The target is a protein from an Actinomycetota bacterium that contains the C-terminal domain of the exonuclease VII large subunit. The site is a long helical stretch in the first half of its sequence, and the binder is a 90-residue minibinder that lays two helices along it.

Target: MSGSARRLAPLAASVVNQALTRTATAQQRLVVATRTHVSRATARLDSAENHVRLLDPVHTLARGWSITRNGKGNVVRSVADTSPGDALVTTVADGTIRSTVQGTNP

Starting binder: SIREIMIEEIEELLEVLRENIKLFKKDLRKLKKAFREYIREAKKPDSGEDEETFEAIVKLFEDAIKEIEDRIEYWEEELAMYEAELEALL

Modelled complex:
């Protein structure tokens, strides 16, 4: 009579399930570790390149801001640098924009 | 430097890969041992294991062993790739 809790099939199935669970856990750790190290390497490389970009005016434009110069080529930094009728050249990432000062509001 | 950053990250990843592949192999060895023990016990005259149950458990073991073997193969290929990348940087 083999009605005890020692039946072979349930014990064998438990061993198999435990092995599959440990394998799935270790698999997930490896996926996370790979993503983590790729992300860390990417961030560290971007930081190194960002330092170079901050020192290079072309890279500054690539960050999506602009530089405006007057007809003498001097950078316009305030309203006081302009007068109505002045020609302005604004440089953006993909070209230049020419404009004329219509007026100023300090 | 770029080279130093890549070397450091690859070395850390290699350590994690090696450690976890070792765990996969340990689990595989234990599972194969348990499979042999199951077969031995189930074939004893007084085991009470019927044919349908025996075949189902054998399939469970075989499928699990294959899955773990496939995982080891996958991650050993990844390990070899990263080892080659490290060698190219050194």
């Amino acid at each position: 009579m083999s009605g005890s809790a020692r039946r072979l099939a349930p014990l064998a199935a438990s061993v198999v399930n435990q092995a599959l669970t440990r394998t799935a856990t270790a698999q997930q750790r490896l996926v996370v570790a790979t993503r983590t190290h790729v992300s860390r390497a990417t961030a560290r490389l971007d930081s190194a390149e960002n330092h170079v970009r901050l020192l290079d005016p072309v890279h500054t434009l690539a960050r999506g801001w602009s530089i405006t110069r007057n007809g003498k080529g001097n950078v316009v930094r305030s309203v006081a640098d302009t007068s109505p009728g002045d020609a302005l050249v604004t440089t953006v990432a993909d070209g230049t924009i020419r404009s004329t000062v219509q007026g100023t509001n300090p | 430097s770029i080279r130093e950053i890549m070397i450091e990250e690859i070395e850390e990843l290699l350590e994690v890969l090696r450690e976890n592949i070792k765990l996969f192999k340990k689990d595989l060895r234990k599972l194969k041992k348990a499979f042999r023990e199951y077969i031995r016990e189930a074939k004893k005259p007084d085991s009470g294991e019927d044919e349908e149950t025996f075949e189902a458990i054998v399939k469970l073991f075989e499928d699990a062993i294959k899955e773990i073997e496939d995982r080891i193969e996958y991650w050993e290929e990844e390990l070899a790739m990263y080892e080659a990348e490290l060698e190219a940087l050194l």

Every structure and every shift in binding here comes from computation, and none has been checked by experiment. Each mutant is built on, and compared with, the best design so far: the incumbent.

Q: The binder's N20, in its first helix, rests against the target's L30. What does N20Y do to the interaction?

A: It is predicted to tighten it. Tyrosine reaches the target's A26 and R29 as well as L30, and the binder's L17 now meets L30 too. A broad ring probably covers this largely nonpolar patch better than a small amide can. N20Y carries forward.

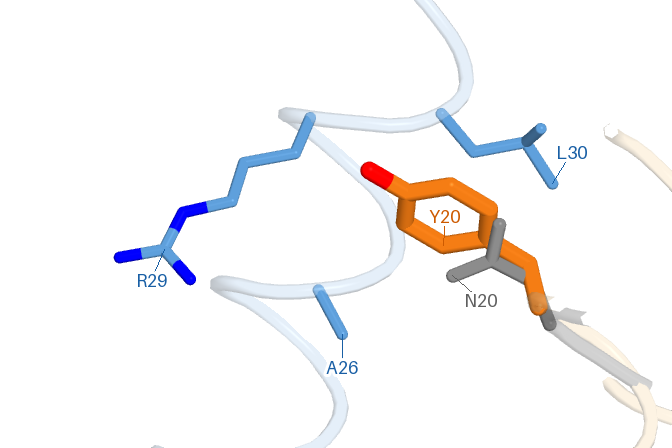
N20Y beside the target's A26, R29 and L30, with the old binder overlaid on the new pose; close-ups show old side chains in gray, new ones in orange and target residues in blue. In every panel, a dashed line is a polar contact in that particular model; some don't hold up in repeat predictions, and the text doesn't count them.

Q: In the first helix, the binder's L13 lies against the target's T34 and H37, and its E41 against the target's L8. Would L13Q+E41F hurt binding?

A: Yes, it's predicted to hurt badly, and no reliable pose emerges. Losing leucine's packing or accommodating a bulky phenylalanine could each be responsible. The incumbent stays.

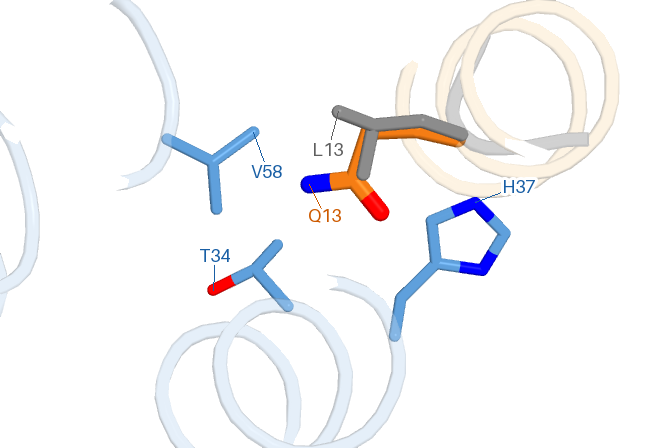
L13Q overlaid on the incumbent's pose, near the target's T34 and H37.

Q: The binder's I5 touches the target's R44 and L45. Its E9 forms salt bridges with the target's R40 and R44, hydrogen bonds to H37 and touches A41. Is I5V+E9A predicted to be the better binder?

A: No, it's predicted to be far worse, with no dependable placement on the target. Alanine cannot supply glutamate's charge, which makes E9A the natural suspect, but valine also shortens a hydrophobic contact and neither is tested alone. Both are dropped.

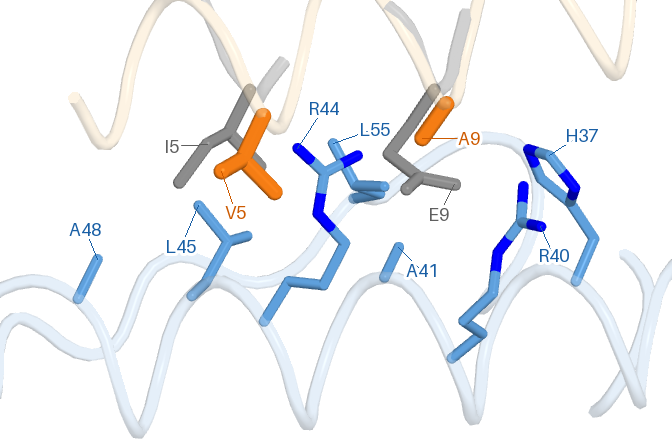
I5V+E9A overlaid on the incumbent's pose, near the target's H37, R40, R44 and L45.

Q: The binder's L23, in the first helix, has no consistent contact with the target. Does L23F do anything to binding?

A: Yes, it strengthens predicted binding. Phenylalanine reaches the target's A26, and the binder's D27 picks up a hydrogen bond to the target's T23. The ring seems to span a gap that leucine leaves open. This mutant becomes the incumbent.

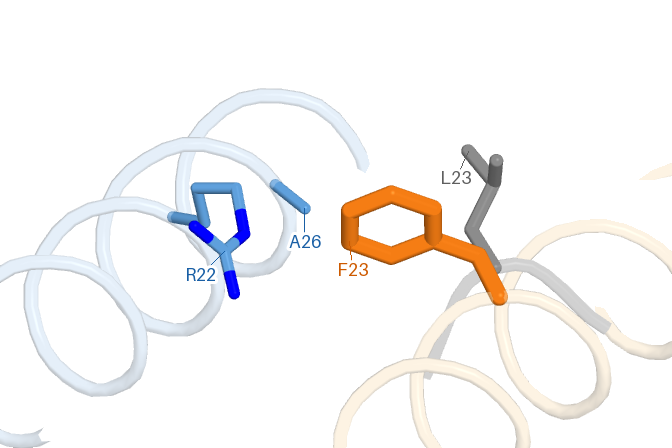
L23F with the target's R22 and A26.

Q: In the same helix, the binder's V16 grazes the target's L30 and A33, while its F24 sits against T23, A26, Q27 and L30. What does V16F+F24Y do to the interaction?

A: It loosens it greatly in the prediction. The new F16 meets the target's A33, and Y24 keeps most of the old packing while hydrogen bonding to the backbone of Q27. However, the binder's L17 loses the target's L30, and its D27 loses the bond to T23. Added bulk may disturb the neighbors, though either substitution could be the cause. Neither is kept.

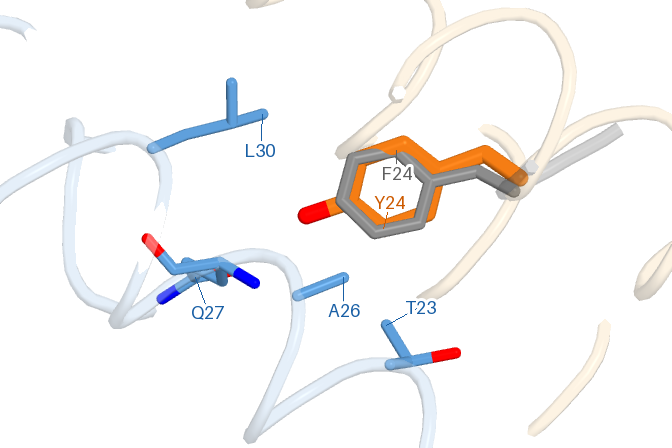
F24Y with the target's T23, A26, Q27 and L30.

Q: The binder's A64, in the second helix, touches the target's L20. Would A64Y hurt how this binder sticks?

A: Yes, a large loss is predicted, and the mutant finds no convincing pose. The helices probably approach so closely here that a methyl group fits and a ring does not. Alanine stays.

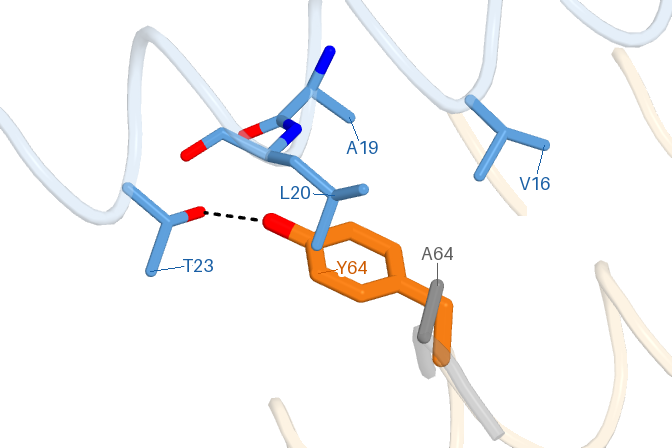
A64Y with the target's V16, A19, L20 and T23.

Q: Farther along the second helix, the binder's E77 touches the target's I67. Is E77M predicted to bind better?

A: No, the two are predicted to be comparable. Methionine makes no lasting contact, and the binder's L60 slips off the target's V16. The contact with I67 appears to matter little, and the incumbent holds.

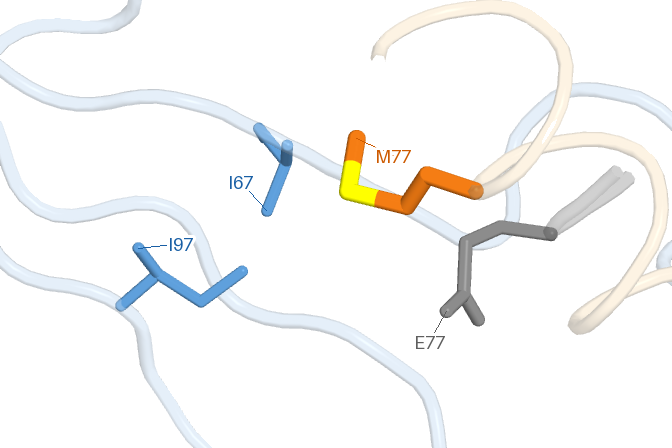
E77M with the target's I67 and I97.

Q: The binder's Y20 covers the target's A26, R29 and L30. Does Y20K do anything to binding?

A: Yes, it sharply weakens predicted binding and leaves no trustworthy pose. Lysine gives up the ring and would bring a positive charge near the target's R29. That could explain why it fails to settle where even the original, uncharged asparagine does. Tyrosine stays.

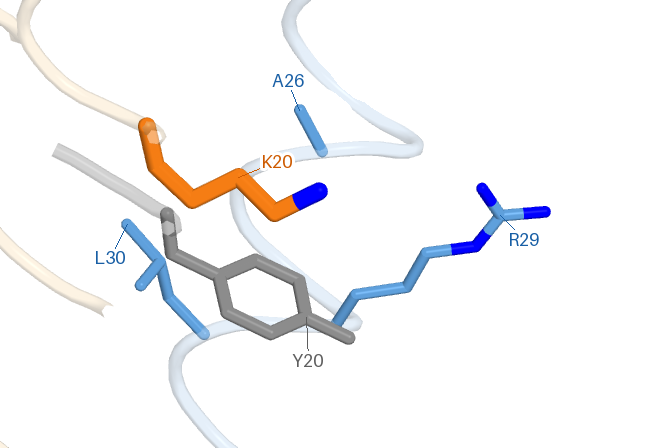
Y20K with the target's A26, R29 and L30.

Q: The binder's E49, in the loop between its helices, just brushes the target's L8 and A9. What does E49Y do to the interaction?

A: It is predicted to loosen it severely, with no reliable pose. Such light contacts don't explain so large a loss. The loop may need its charge or lack room for a ring, but that is a guess. The substitution is discarded.

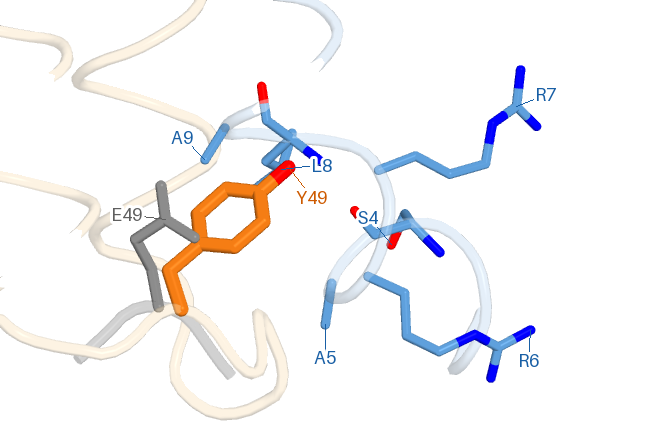
E49Y overlaid on the incumbent's pose, near the target's R6, R7, L8 and A9.

Q: The binder's L13 lies against the target's T34 and H37, and its F61, in the second helix, against A12 and V16. Would L13E+F61Y hurt binding?

A: Yes, it's predicted to hurt. Glutamate hydrogen bonds to the target's T34 and H37, and tyrosine keeps phenylalanine's partners. The binder's M6 and I57 gain contacts with the target's L45 and A12, respectively, while its D27 loses the bond to T23. Partly burying a charge or a hydroxyl may cost more than the new contacts repay, and this pair can't tell us which. The incumbent stays.

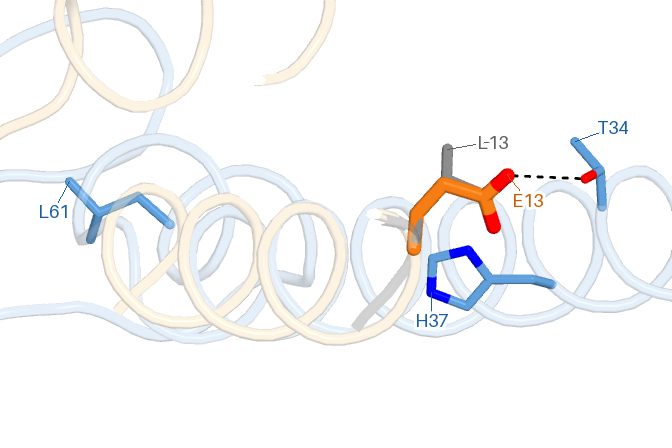
L13E with the target's T34 and H37.

Q: The binder's E8, in the first helix, forms a salt bridge with the target's R44. Its E78, in the second, touches the target's W65. Is E8A+E78N predicted to be the better binder?

A: No, it's predicted to be much worse. Neither new residue holds a contact. Despite some new packing elsewhere, the binder's E9 loses its salt bridges to the target's R40 and R44, and its I5 loses L45. Disruption of that charged cluster is a plausible cause, though it can't be assigned to one substitution. Both are set aside.

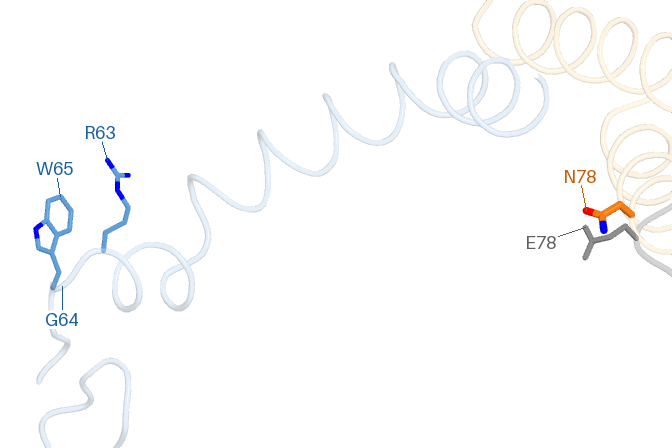
E78N with the target's R63, G64 and W65.

Q: The binder's R71, in the second helix, leans on the target's Q27. Does R71Y do anything to binding?

A: Yes, the computed interaction strengthens. Tyrosine keeps the target's Q27 and adds T23. Elsewhere, the binder's M6 gains the target's L45 and its F24 lets go of L30. A flat ring probably lies across this surface better than a flexible arginine, and removing a positive charge may help against an arginine-rich target. R71Y joins the incumbent.

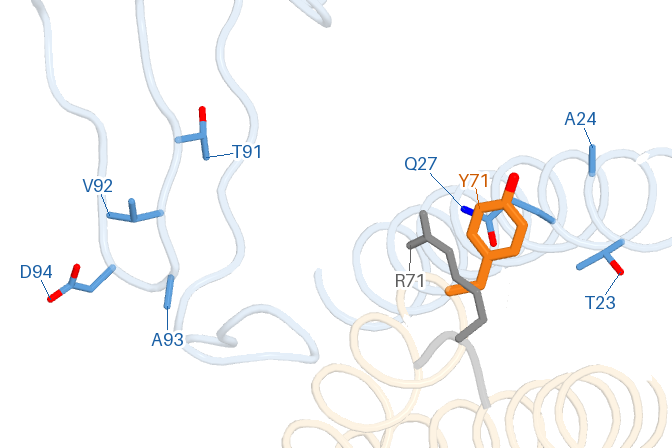
R71Y with the target's T23, A24 and Q27.

Q: The binder's E8 still pairs with the target's R44. What does E8Q do to the interaction?

A: Nothing notable; predicted binding holds. Glutamine replaces the salt bridge with a hydrogen bond to the same arginine, so the charge itself seems dispensable. Whether alanine would do on its own remains unknown. With no gain, E8 stays.

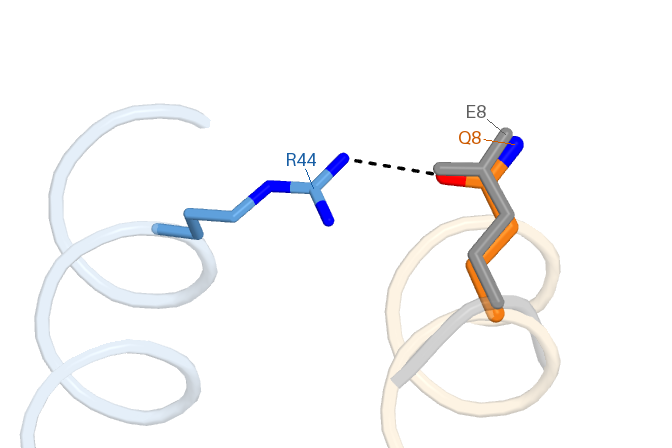
E8Q with the target's R44.

Q: The binder's I39, late in the first helix, makes no regular contact with the target. Would I39V hurt binding?

A: No, no real effect is expected. Valine doesn't engage the target either, and trimming one carbon away from the interface presumably changes little. The incumbent is unchanged.

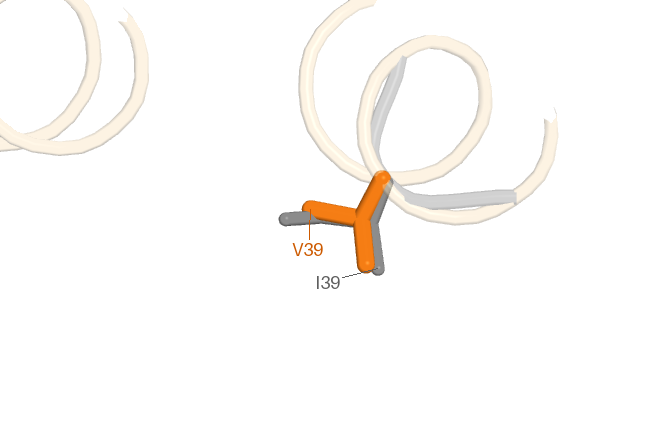
I39V, with the old binder overlaid on the new pose and no target residue near enough to draw.

Q: The binder's D27, in the first helix, forms a salt bridge with the target's R22. Its Y82, near the end of the second, skims the target's V38. Is D27E+Y82N predicted to bind better?

A: Yes, it's predicted to be better. Glutamate keeps the salt bridge and also packs against the target's R22 and T23. Asparagine makes no stable contact, and the binder's L13 loses the target's T34. Glutamate's extra reach is an appealing explanation, but the credit belongs to the pair, and both carry forward.

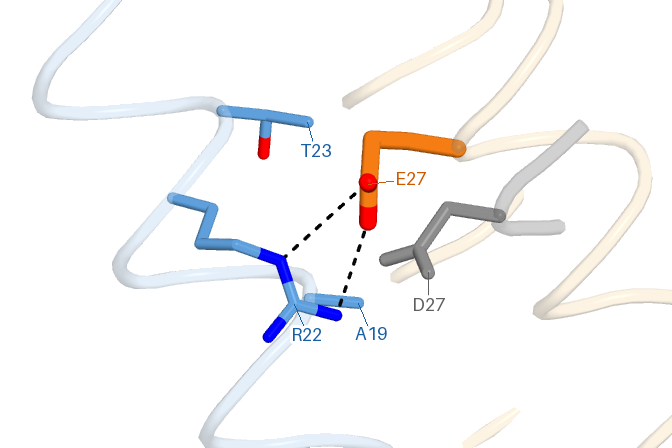
D27E with the target's A19, R22 and T23.

Q: The binder's L31, in the first helix, nestles against the target's V16 and A19. Does L31K do anything to binding?

A: Yes, it weakens predicted binding drastically. The binder adopts a different pose, in which lysine touches the target's L55 and hydrogen bonds to its backbone. The original nonpolar patch probably cannot accommodate a charge. Leucine stays.

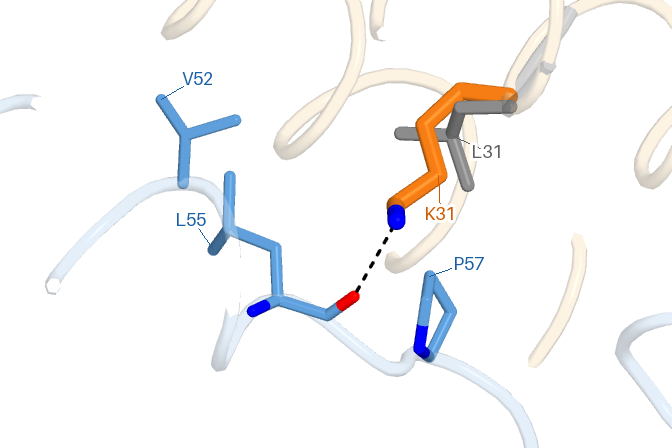
L31K near the target's V52, L55 and P57, with the old binder overlaid on the new pose.

Q: The binder's Y74, in the second helix, rests on the target's W65. What does Y74I do to the interaction?

A: Very little, according to the prediction. Isoleucine has no steady hold on the target, which suggests that the contact between the two rings contributes little. The incumbent stands.

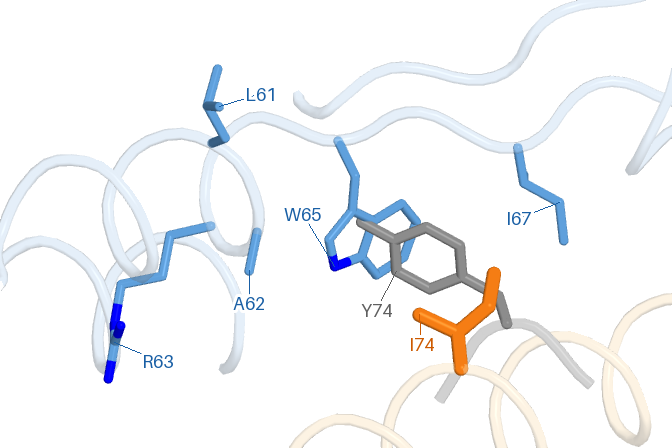
Y74I with the target's R63, W65 and I67.

The best design overall carries N20Y+L23F+D27E+R71Y+Y82N. It is predicted to bind far better than the start, with a confidently modelled interface.

Final binder: SIREIMIEEIEELLEVLREYIKFFKKELRKLKKAFREYIREAKKPDSGEDEETFEAIVKLFEDAIKEIEDYIEYWEEELAMNEAELEALL

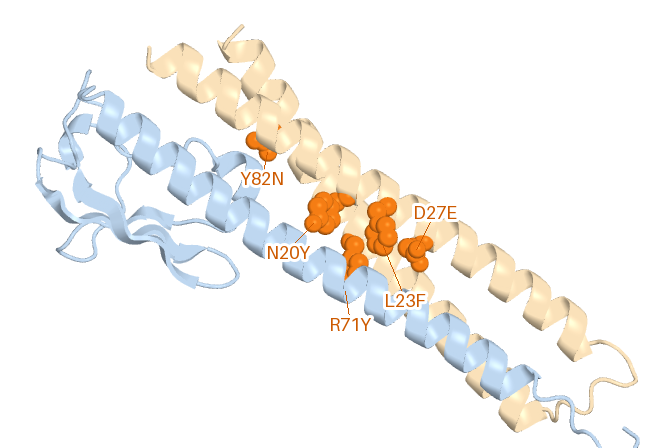
The final complex, with the target in pale blue, the binder in pale orange and side chains that differ from the start as orange spheres.

So what does this target want? The predictions favor aromatic rings at binder positions 20, 23 and 71, covering the target's surface from R22 to L30 alongside the binder's F24 and W75. Toward the target's V16, A19 and L20, they favor a close nonpolar fit, with leucine at binder position 31 and a small alanine at 64.

The favored designs also meet the target's arginines with acidic side chains: the binder's E27 faces R22, and its E9 and E12 face the region around H37, R40 and R44. The evidence here is less direct, since E9 and position 27 change only in pairs and E12 is never varied. Binder position 8 tolerates neutral glutamine, and positions 39, 74 and 77 each accept the replacement tried.

The predictions argue against lysine at binder position 20 or 31, and against tyrosine at 64 or at loop position 49. More tentatively, they favor keeping L13 nonpolar and avoiding added bulk at 16 and 24 together. Rings seem to pay off where there is open surface to cover, and extra hydrogen bonds alone are no guarantee of better predicted binding.